The target was the NGG1p interacting factor NIF3 from Cysteiniphilum, or possibly one domain of it. Its binding site lay across two helices, the neighbouring loops and part of a strand. All structures and outcomes below were computed, so the effects on binding, however reasonable, remain unmeasured predictions.

Target sequence: MHQIYVYVPESHKEAVKDALFEIGIGEFGGYSHCCWETQGTGQFKPLDGSHPVVGAVGSIHHEPEYKLEFLCDCETKLKKILTALKSSHPYETPAYGVIKLESY

Starting 94-residue minibinder: GLRSLAEEALELGRDIFSEREMGYVVEALEEAPRLGEREGRIALYKIKKIIEALADEDDEVAARAAIIRLRYTFKDVSSEAGERLLEAAERRLQ

A model of the two together, with the target as the first chain:
Amino acid sequence: MHQIYVYVPESHKEAVKDALFEIGIGEFGGYSHCCWETQGTGQFKPLDGSHPVVGAVGSIHHEPEYKLEFLCDCETKLKKILTALKSSHPYETPAYGVIKLESY
Amino acid sequence: GLRSLAEEALELGRDIFSEREMGYVVEALEEAPRLGEREGRIALYKIKKIIEALADEDDEVAARAAIIRLRYTFKDVSSEAGERLLEAAERRLQ
């Protein structure tokens, strides 16, 4: 069992959800399209040599974002998940993670 | 830069799309800057991603995810060329 999470701007969150649902993520306990979202604010400061989609090099940028969370048994699907996430996400280097959960 | 992204997409796309379909690609790339700096840059990058996935061995998951993303964009701005580009890409994926 894994938890997948990603931070995404509001305007793009539905596309990221749909891309993951397309490959079968969000299927859990007899339900489909399962996702948890939390509204928040992302913060970053682009460094010299970066090519930011938003913000400017040397300045702190604040962006309204959502944290999307999915539960899945996805050990064999991790490559597909990361591919779908990165290809649907507006940023070239999205902030995301995968957490392996203990079975009890 | 953005010009480099557009040139790469056109170069790869010529081996994939018909001459007519390449017309949709060219028009969509020309429209991208008019979406604004942020959305235009995203659109150019995702168009390139679609074409790379179609040209490369079996990156169907990447292509479908990028198509899903761009469908929201092109529908929101009523881009006929963008929608035609996505239809052409989907035909290549079956």

The binder initially engaged the site through helices 3 and 4. Each round altered the parent, meaning the best design up to that point, and was compared with it.

## Round 1

R41T/V61T was predicted to impair binding. In the parent, Arg41 on helix 3 grazed the target's Val53, while Val61 on helix 4 rested against its Lys80, Thr83 and Ala84. Threonine resembles valine in shape but brings a hydroxyl, which may have suited that contact poorly. The variant could not be placed reliably, and neither substitution could be blamed individually.

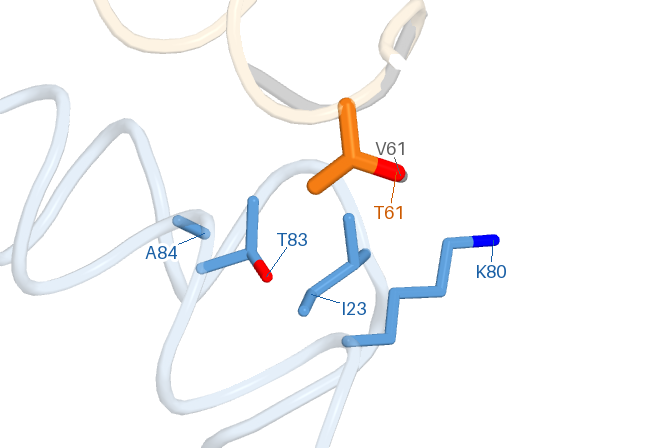
V61T beside target Ile23, Lys80, Thr83 and Ala84, with the old side chain gray, the new one orange and target residues blue. Here and below, any dashes link polar atoms that lie close in one sampled model; the text counts only contacts that most of the models share.

## Round 2

Y45L was predicted to improve binding greatly. Tyr45 on helix 3 had packed against the target's Glu92, whereas leucine only brushed it. A smaller, nonaromatic side chain may have been easier to accommodate, although the contacts did not explain so large a gain. This variant became the parent.

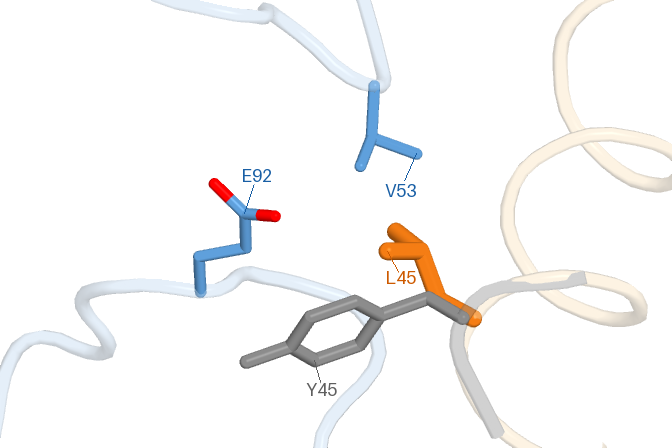
Y45L with target Val53 and Glu92.

## Round 3

R38Q/A65G was predicted to impair binding severely, and its pose was uncertain. The parent's Arg38, on helix 3, lay against target Val54 and formed a salt bridge with Glu63, which neutral glutamine cannot make. Ala65 on helix 4 met target Ala84 and Ser87. Glycine removes that methyl group and tends to destabilize helices, so either change could have contributed.

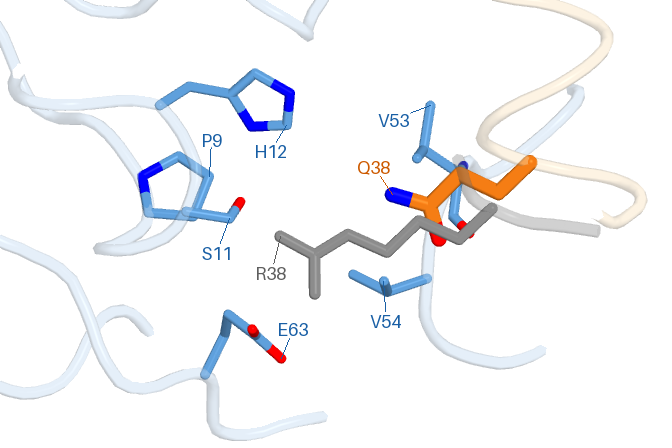
R38Q with target Pro9, Ser11, His12, Val53, Val54 and Glu63.

## Round 4

P33V was predicted to impair binding. Neither residue at this helix 2 position held a contact with the target, yet the pose shifted. The binder's Arg38 left target Val54 and Glu63, and its Glu39 lost a hydrogen bond to His12. New polar contacts, from binder Arg64 to target Glu22 and from Arg69 to the target's Ser87 backbone, apparently did not compensate.

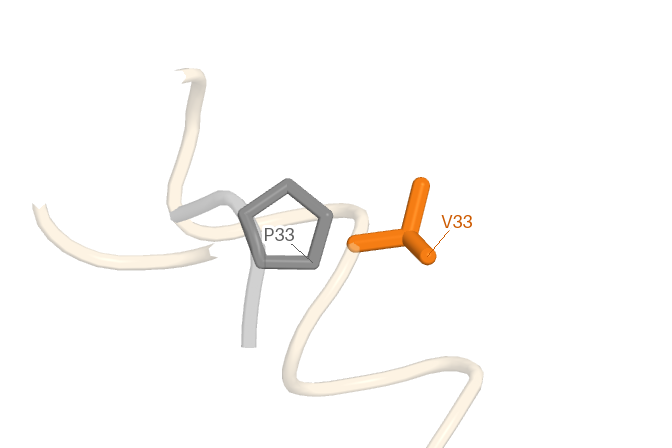
P33V, with the old binder superimposed on the new pose and no target residue near enough to show.

## Round 5

For K46L/A65G, a large impairment of binding was predicted, with no dependable pose. Lys46 on helix 3 had hydrogen-bonded to the backbone of target Lys86, Ser87 and His89. Backbone carbonyls at a helix end suit an ammonium group, and leucine offers them no donor. However, glycine again replaced the binder's Ala65, so the cost of losing lysine was not isolated.

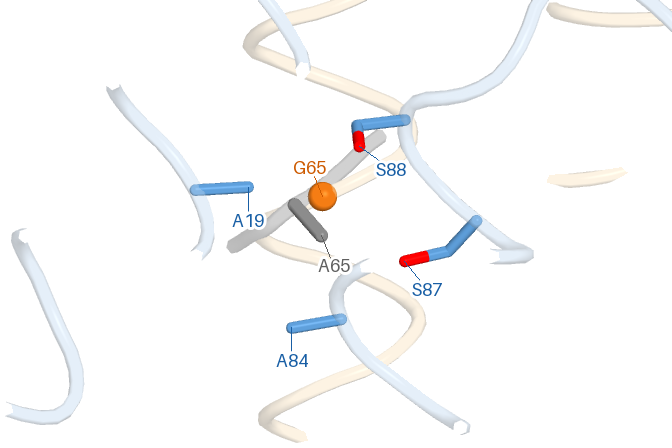
A65G with target Ala19, Ala84, Ser87 and Ser88.

## Round 6

L45E/V61R was predicted to impair binding sharply. No trustworthy pose emerged, but charge repulsion was a plausible cause. Glutamate replaced a leucine near the target's acidic Glu92, and a long, positive arginine replaced the compact valine beside its Lys80.

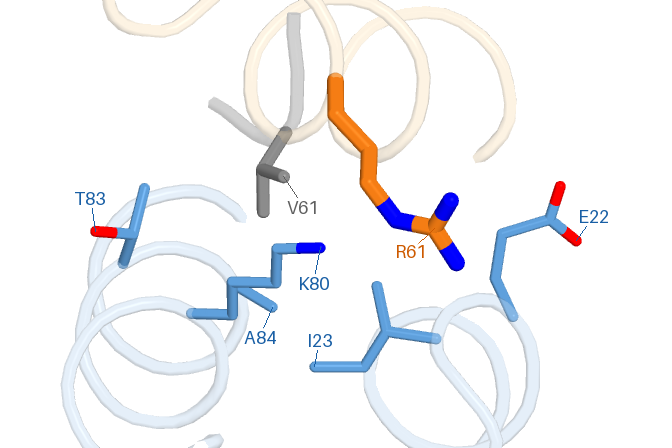
V61R, with the variant superimposed on the earlier pose, near target Glu22, Ile23, Lys80, Thr83 and Ala84.

## Round 7

P33V/R69S was predicted to improve binding substantially. Arg69 on helix 4 had contacted target His12, Ala15 and Ser88. The much smaller serine settled against Ser88 and hydrogen-bonded to its backbone. Binder Thr73 now bonded to target His12, while Glu39 released it, and binder Arg41 reached target Val53 and the His51 backbone.

Val33 still made no lasting contact. Because P33V alone had been unfavorable in the same parent, the gain pointed to Ser69, which perhaps let the helix seat better. Both substitutions were carried forward.

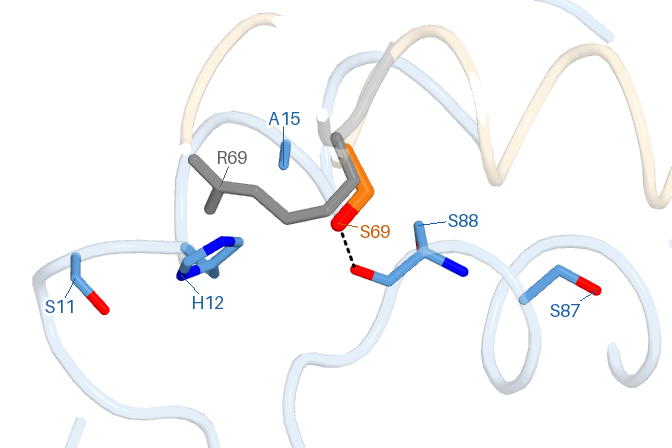
R69S with target Ser11, His12, Ala15, Ser87 and Ser88.

## Round 8

R38K/A62T left predicted binding essentially unchanged, and the parent was retained. Lysine preserved both the packing on target Val54 and the salt bridge to Glu63, as befits another long, positive side chain. On helix 4, Thr62 only skimmed target Thr83 and Ser87, as alanine had.

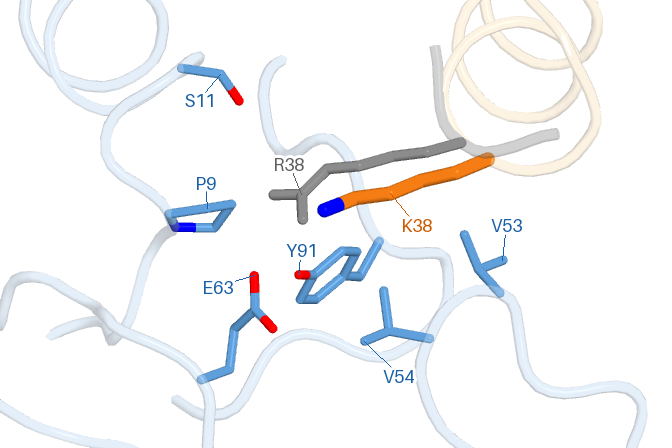
R38K with target Pro9, Ser11, Val53, Val54, Glu63 and Tyr91.

## Round 9

T73A was predicted to impair binding. Removing the hydroxyl from this helix 4 residue abolished its hydrogen bond to target His12, and binder Arg41 also lost touch with target His51. As a lone substitution, it suggested that a polar partner for His12 was valuable.

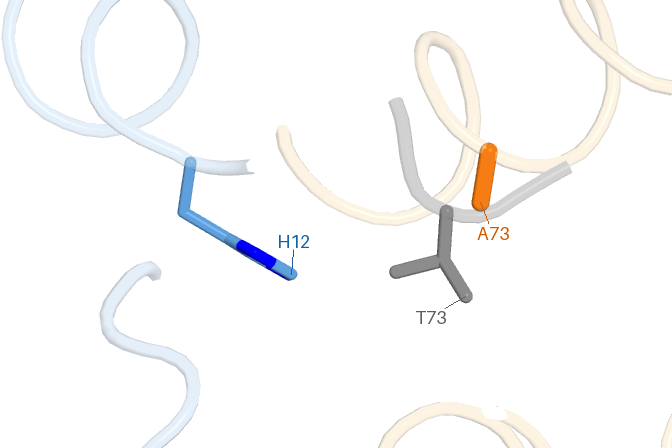
T73A with target His12.

## Round 10

With A66P, binding was predicted to be greatly impaired. Proline pressed against target Ser87, which alanine had scarcely reached, but binder Ile68 left target Ala15 and Arg41 left His51 and Val53. Proline lacks the amide hydrogen that a helix needs, so distortion of helix 4 probably outweighed the added packing.

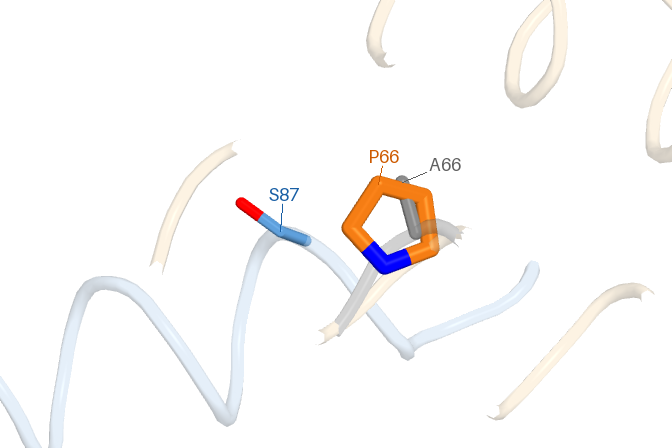
A66P with target Ser87.

## Round 11

I42H/A62V was predicted to impair binding markedly. Ile42 on helix 3 had nestled among target His12, Val53 and Pro90. Histidine stayed against Pro90 and hydrogen-bonded to its backbone but gave up the other contacts, and the binder's Arg38 lost its salt bridge. A polar ring may have filled this largely nonpolar spot poorly. Val62 remained marginal to the interface, though its share of the loss was unknown.

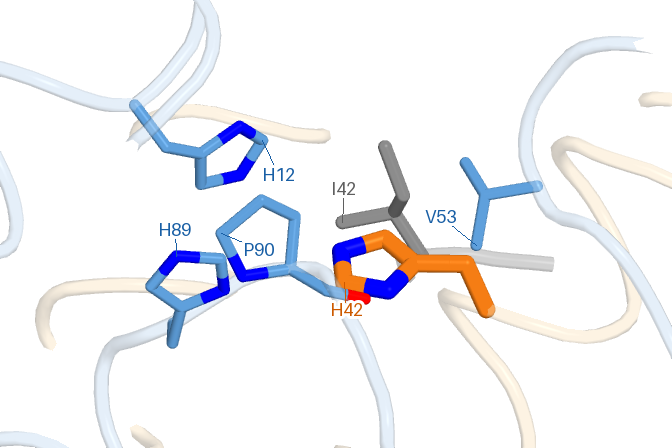
I42H with target His12, Val53, His89 and Pro90.

## Round 12

K49Q/Y72V was predicted to impair binding. Gln49 on helix 3, like lysine before it, hardly touched target Ser87. The larger contact change was on helix 4, where Tyr72 had covered target Glu14, Ala15 and Asp18 and hydrogen-bonded to Asp18. Valine lacked the reach and the hydroxyl to do either, making it the likelier cause. The bond from binder Thr73 to target His12 also disappeared.

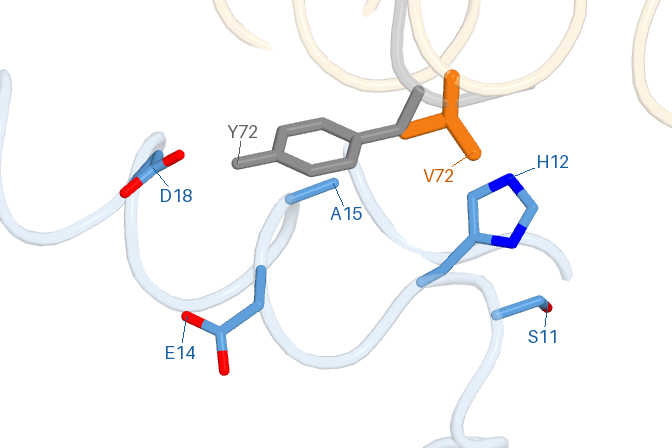
Y72V with target Ser11, His12, Glu14, Ala15 and Asp18.

## Round 13

Impaired binding was predicted for R38A/L45A. Ala38 touched target Val53 but lost arginine's contacts with Val54 and Glu63. Ala45 fell short of target Glu92, against which this parent's leucine packed. Together, the shortened side chains seemed to leave helix 3 with too little purchase.

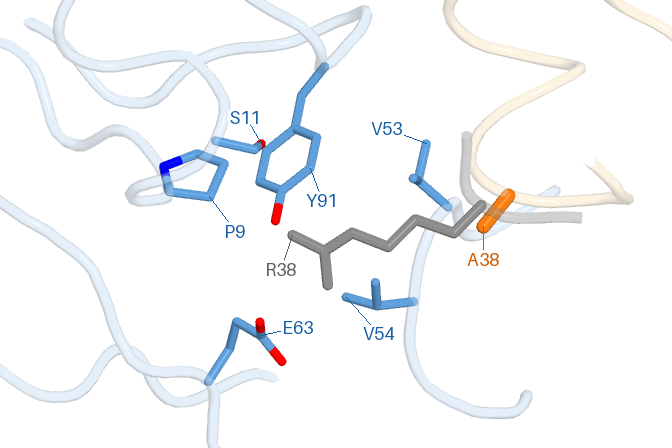
R38A with target Pro9, Ser11, Val53, Val54, Glu63 and Tyr91.

## Round 14

K49R/I68T was predicted to make little difference to binding and was not kept. Arg49 gained a hydrogen bond to target Ser87. On helix 4, Thr68 retained isoleucine's contact with target Ala15 but not those with Asp18 and Ala19. The gain and loss may have cancelled, or both may have been minor.

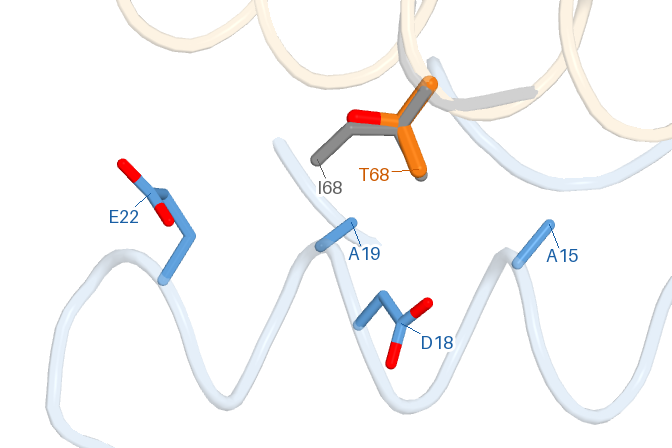
I68T with target Ala15, Asp18, Ala19 and Glu22.

## Round 15

L45M had no appreciable effect on predicted binding, so leucine stayed. Methionine, also nonpolar and of similar size, packed against target Glu92 in its place. Binder Arg41 lost its contacts with target His51 at no evident cost, suggesting that they were dispensable.

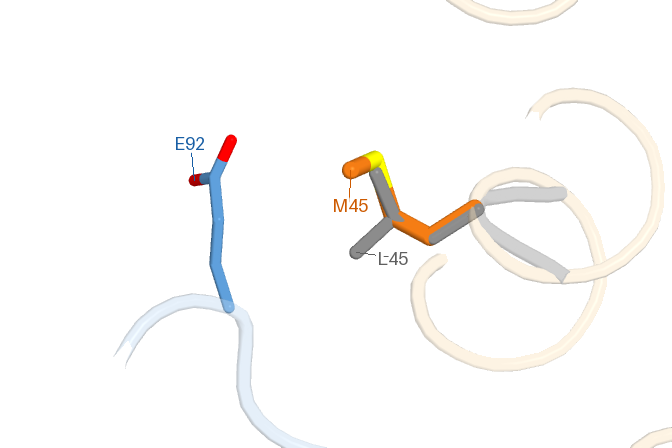
L45M with target Glu92.

## Round 16

I16V/G82L was predicted to improve binding. These positions, on helices 1 and 5, had no persistent target contact before or after, and binder Arg41 again let go of target His51. The contacts therefore offered no explanation. Leucine favors helices more than glycine does and might have steadied the fold, but the substitutions were not tested separately. Both entered the parent.

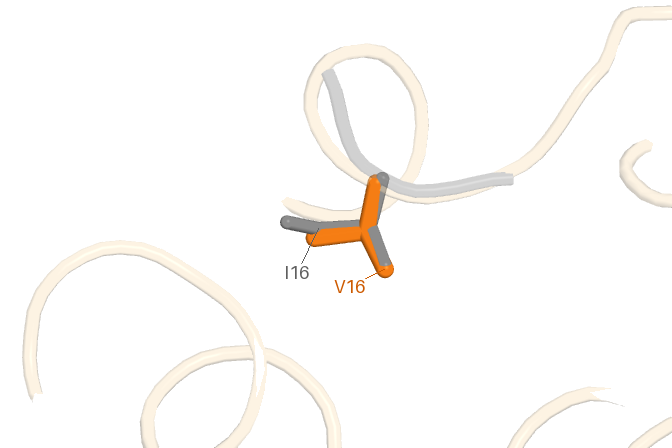
I16V, with no target residue close enough to show.

## Round 17

E8R/I68P was predicted to impair binding severely. Position 8 on helix 1 stayed clear of the target. Pro68 lost isoleucine's packing on target Ala15, Asp18 and Ala19, and binder Tyr72 lost its hydrogen bond to Asp18. Since threonine had been tolerated at position 68 alongside K49R, disruption of helix 4 seemed a better explanation than reduced packing alone.

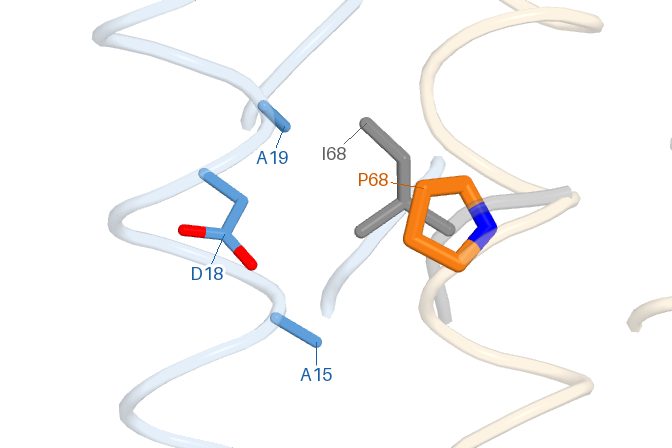
I68P with target Ala15, Asp18 and Ala19.

## Round 18

For A62V/Y72R, the prediction was a large impairment of binding. Val62 now packed on target Thr83, while Arg72 still lay against Glu14 and Ala15 and formed a salt bridge with Asp18. However, binder Ile68 moved from target Ala15 and Ala19 toward Glu22, and Lys46 lost its bond to the target's Ser87 backbone. Either substitution could have unsettled the fit, which the new charge pair did not rescue.

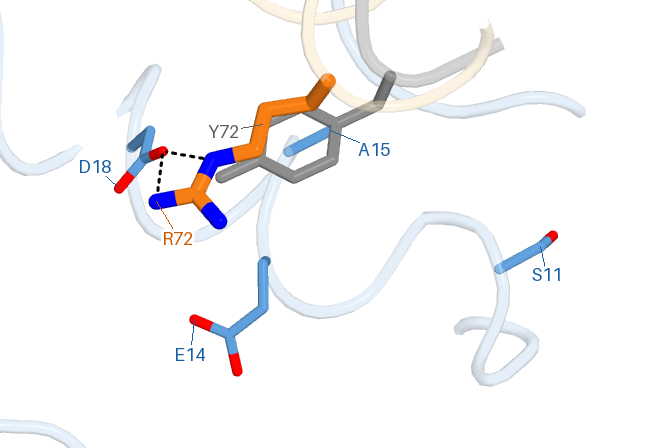
Y72R with target Ser11, Glu14, Ala15 and Asp18.

## Round 19

A65L was predicted to impair binding greatly, and the variant could not be positioned with confidence. The parent's alanine sat against target Ala84 and Ser87, probably leaving no room for leucine. The earlier glycine variants, though each carried another change, were also consistent with a preference for alanine here.

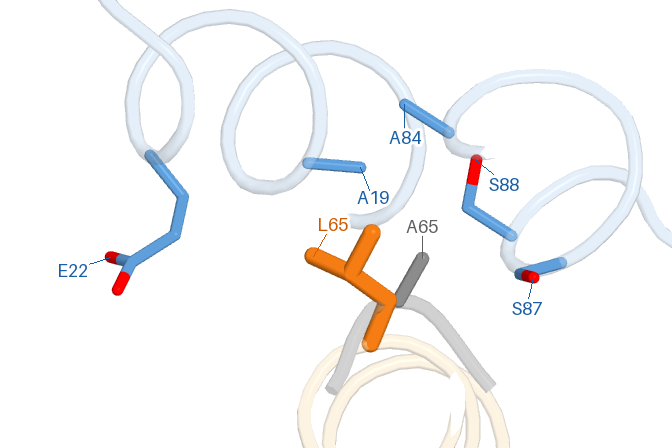
A65L with target Ala19, Glu22, Ala84, Ser87 and Ser88.

## The resulting design

The best design came from round 16 and carried I16V/P33V/Y45L/R69S/G82L. It was predicted to bind far better than the starting design, with a confidently modelled interface.

Final sequence: GLRSLAEEALELGRDVFSEREMGYVVEALEEAVRLGEREGRIALLKIKKIIEALADEDDEVAARAAIISLRYTFKDVSSEALERLLEAAERRLQ

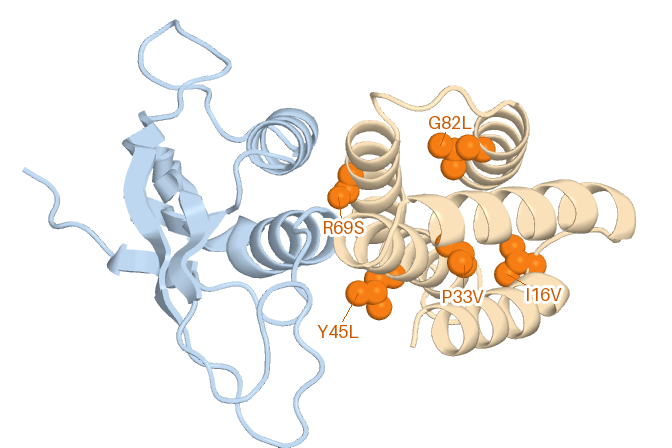
The final complex, with the target pale blue, the binder pale orange and side chains that differ from the start as orange spheres.

On binder helix 4, the predictions favored small residues close to the target: alanine at 65 against Ala84 and Ser87, and serine at 69 bonded to the Ser88 backbone. Thr73 supplied a polar partner for target His12. With less certainty, they favored Val61 against target Lys80, Thr83 and Ala84, and Tyr72 lying over Glu14 and Ala15 with its hydroxyl available to Asp18. Ile68 covered target Ala15, Asp18 and Ala19, but appeared more replaceable.

On helix 3, the predictions favored leucine or methionine at 45 beside target Glu92. Variants with paired substitutions also supported nonpolar Ile42 among target His12, Val53 and Pro90, Lys46 donating hydrogen bonds to the backbone of Ser87 and His89, and arginine or lysine at 38 against Val54. The salt bridge from that position to target Glu63 was not among the final contacts, while binder Arg41 still rested on Val53.

The predictions disfavored proline within helix 4, bulk at position 65 and, more tentatively, like charges facing target Glu92 or Lys80. Overall, they favored intact helices and side chains sized to their sites, since an extra hydrogen bond or salt bridge did not by itself ensure better modelled binding.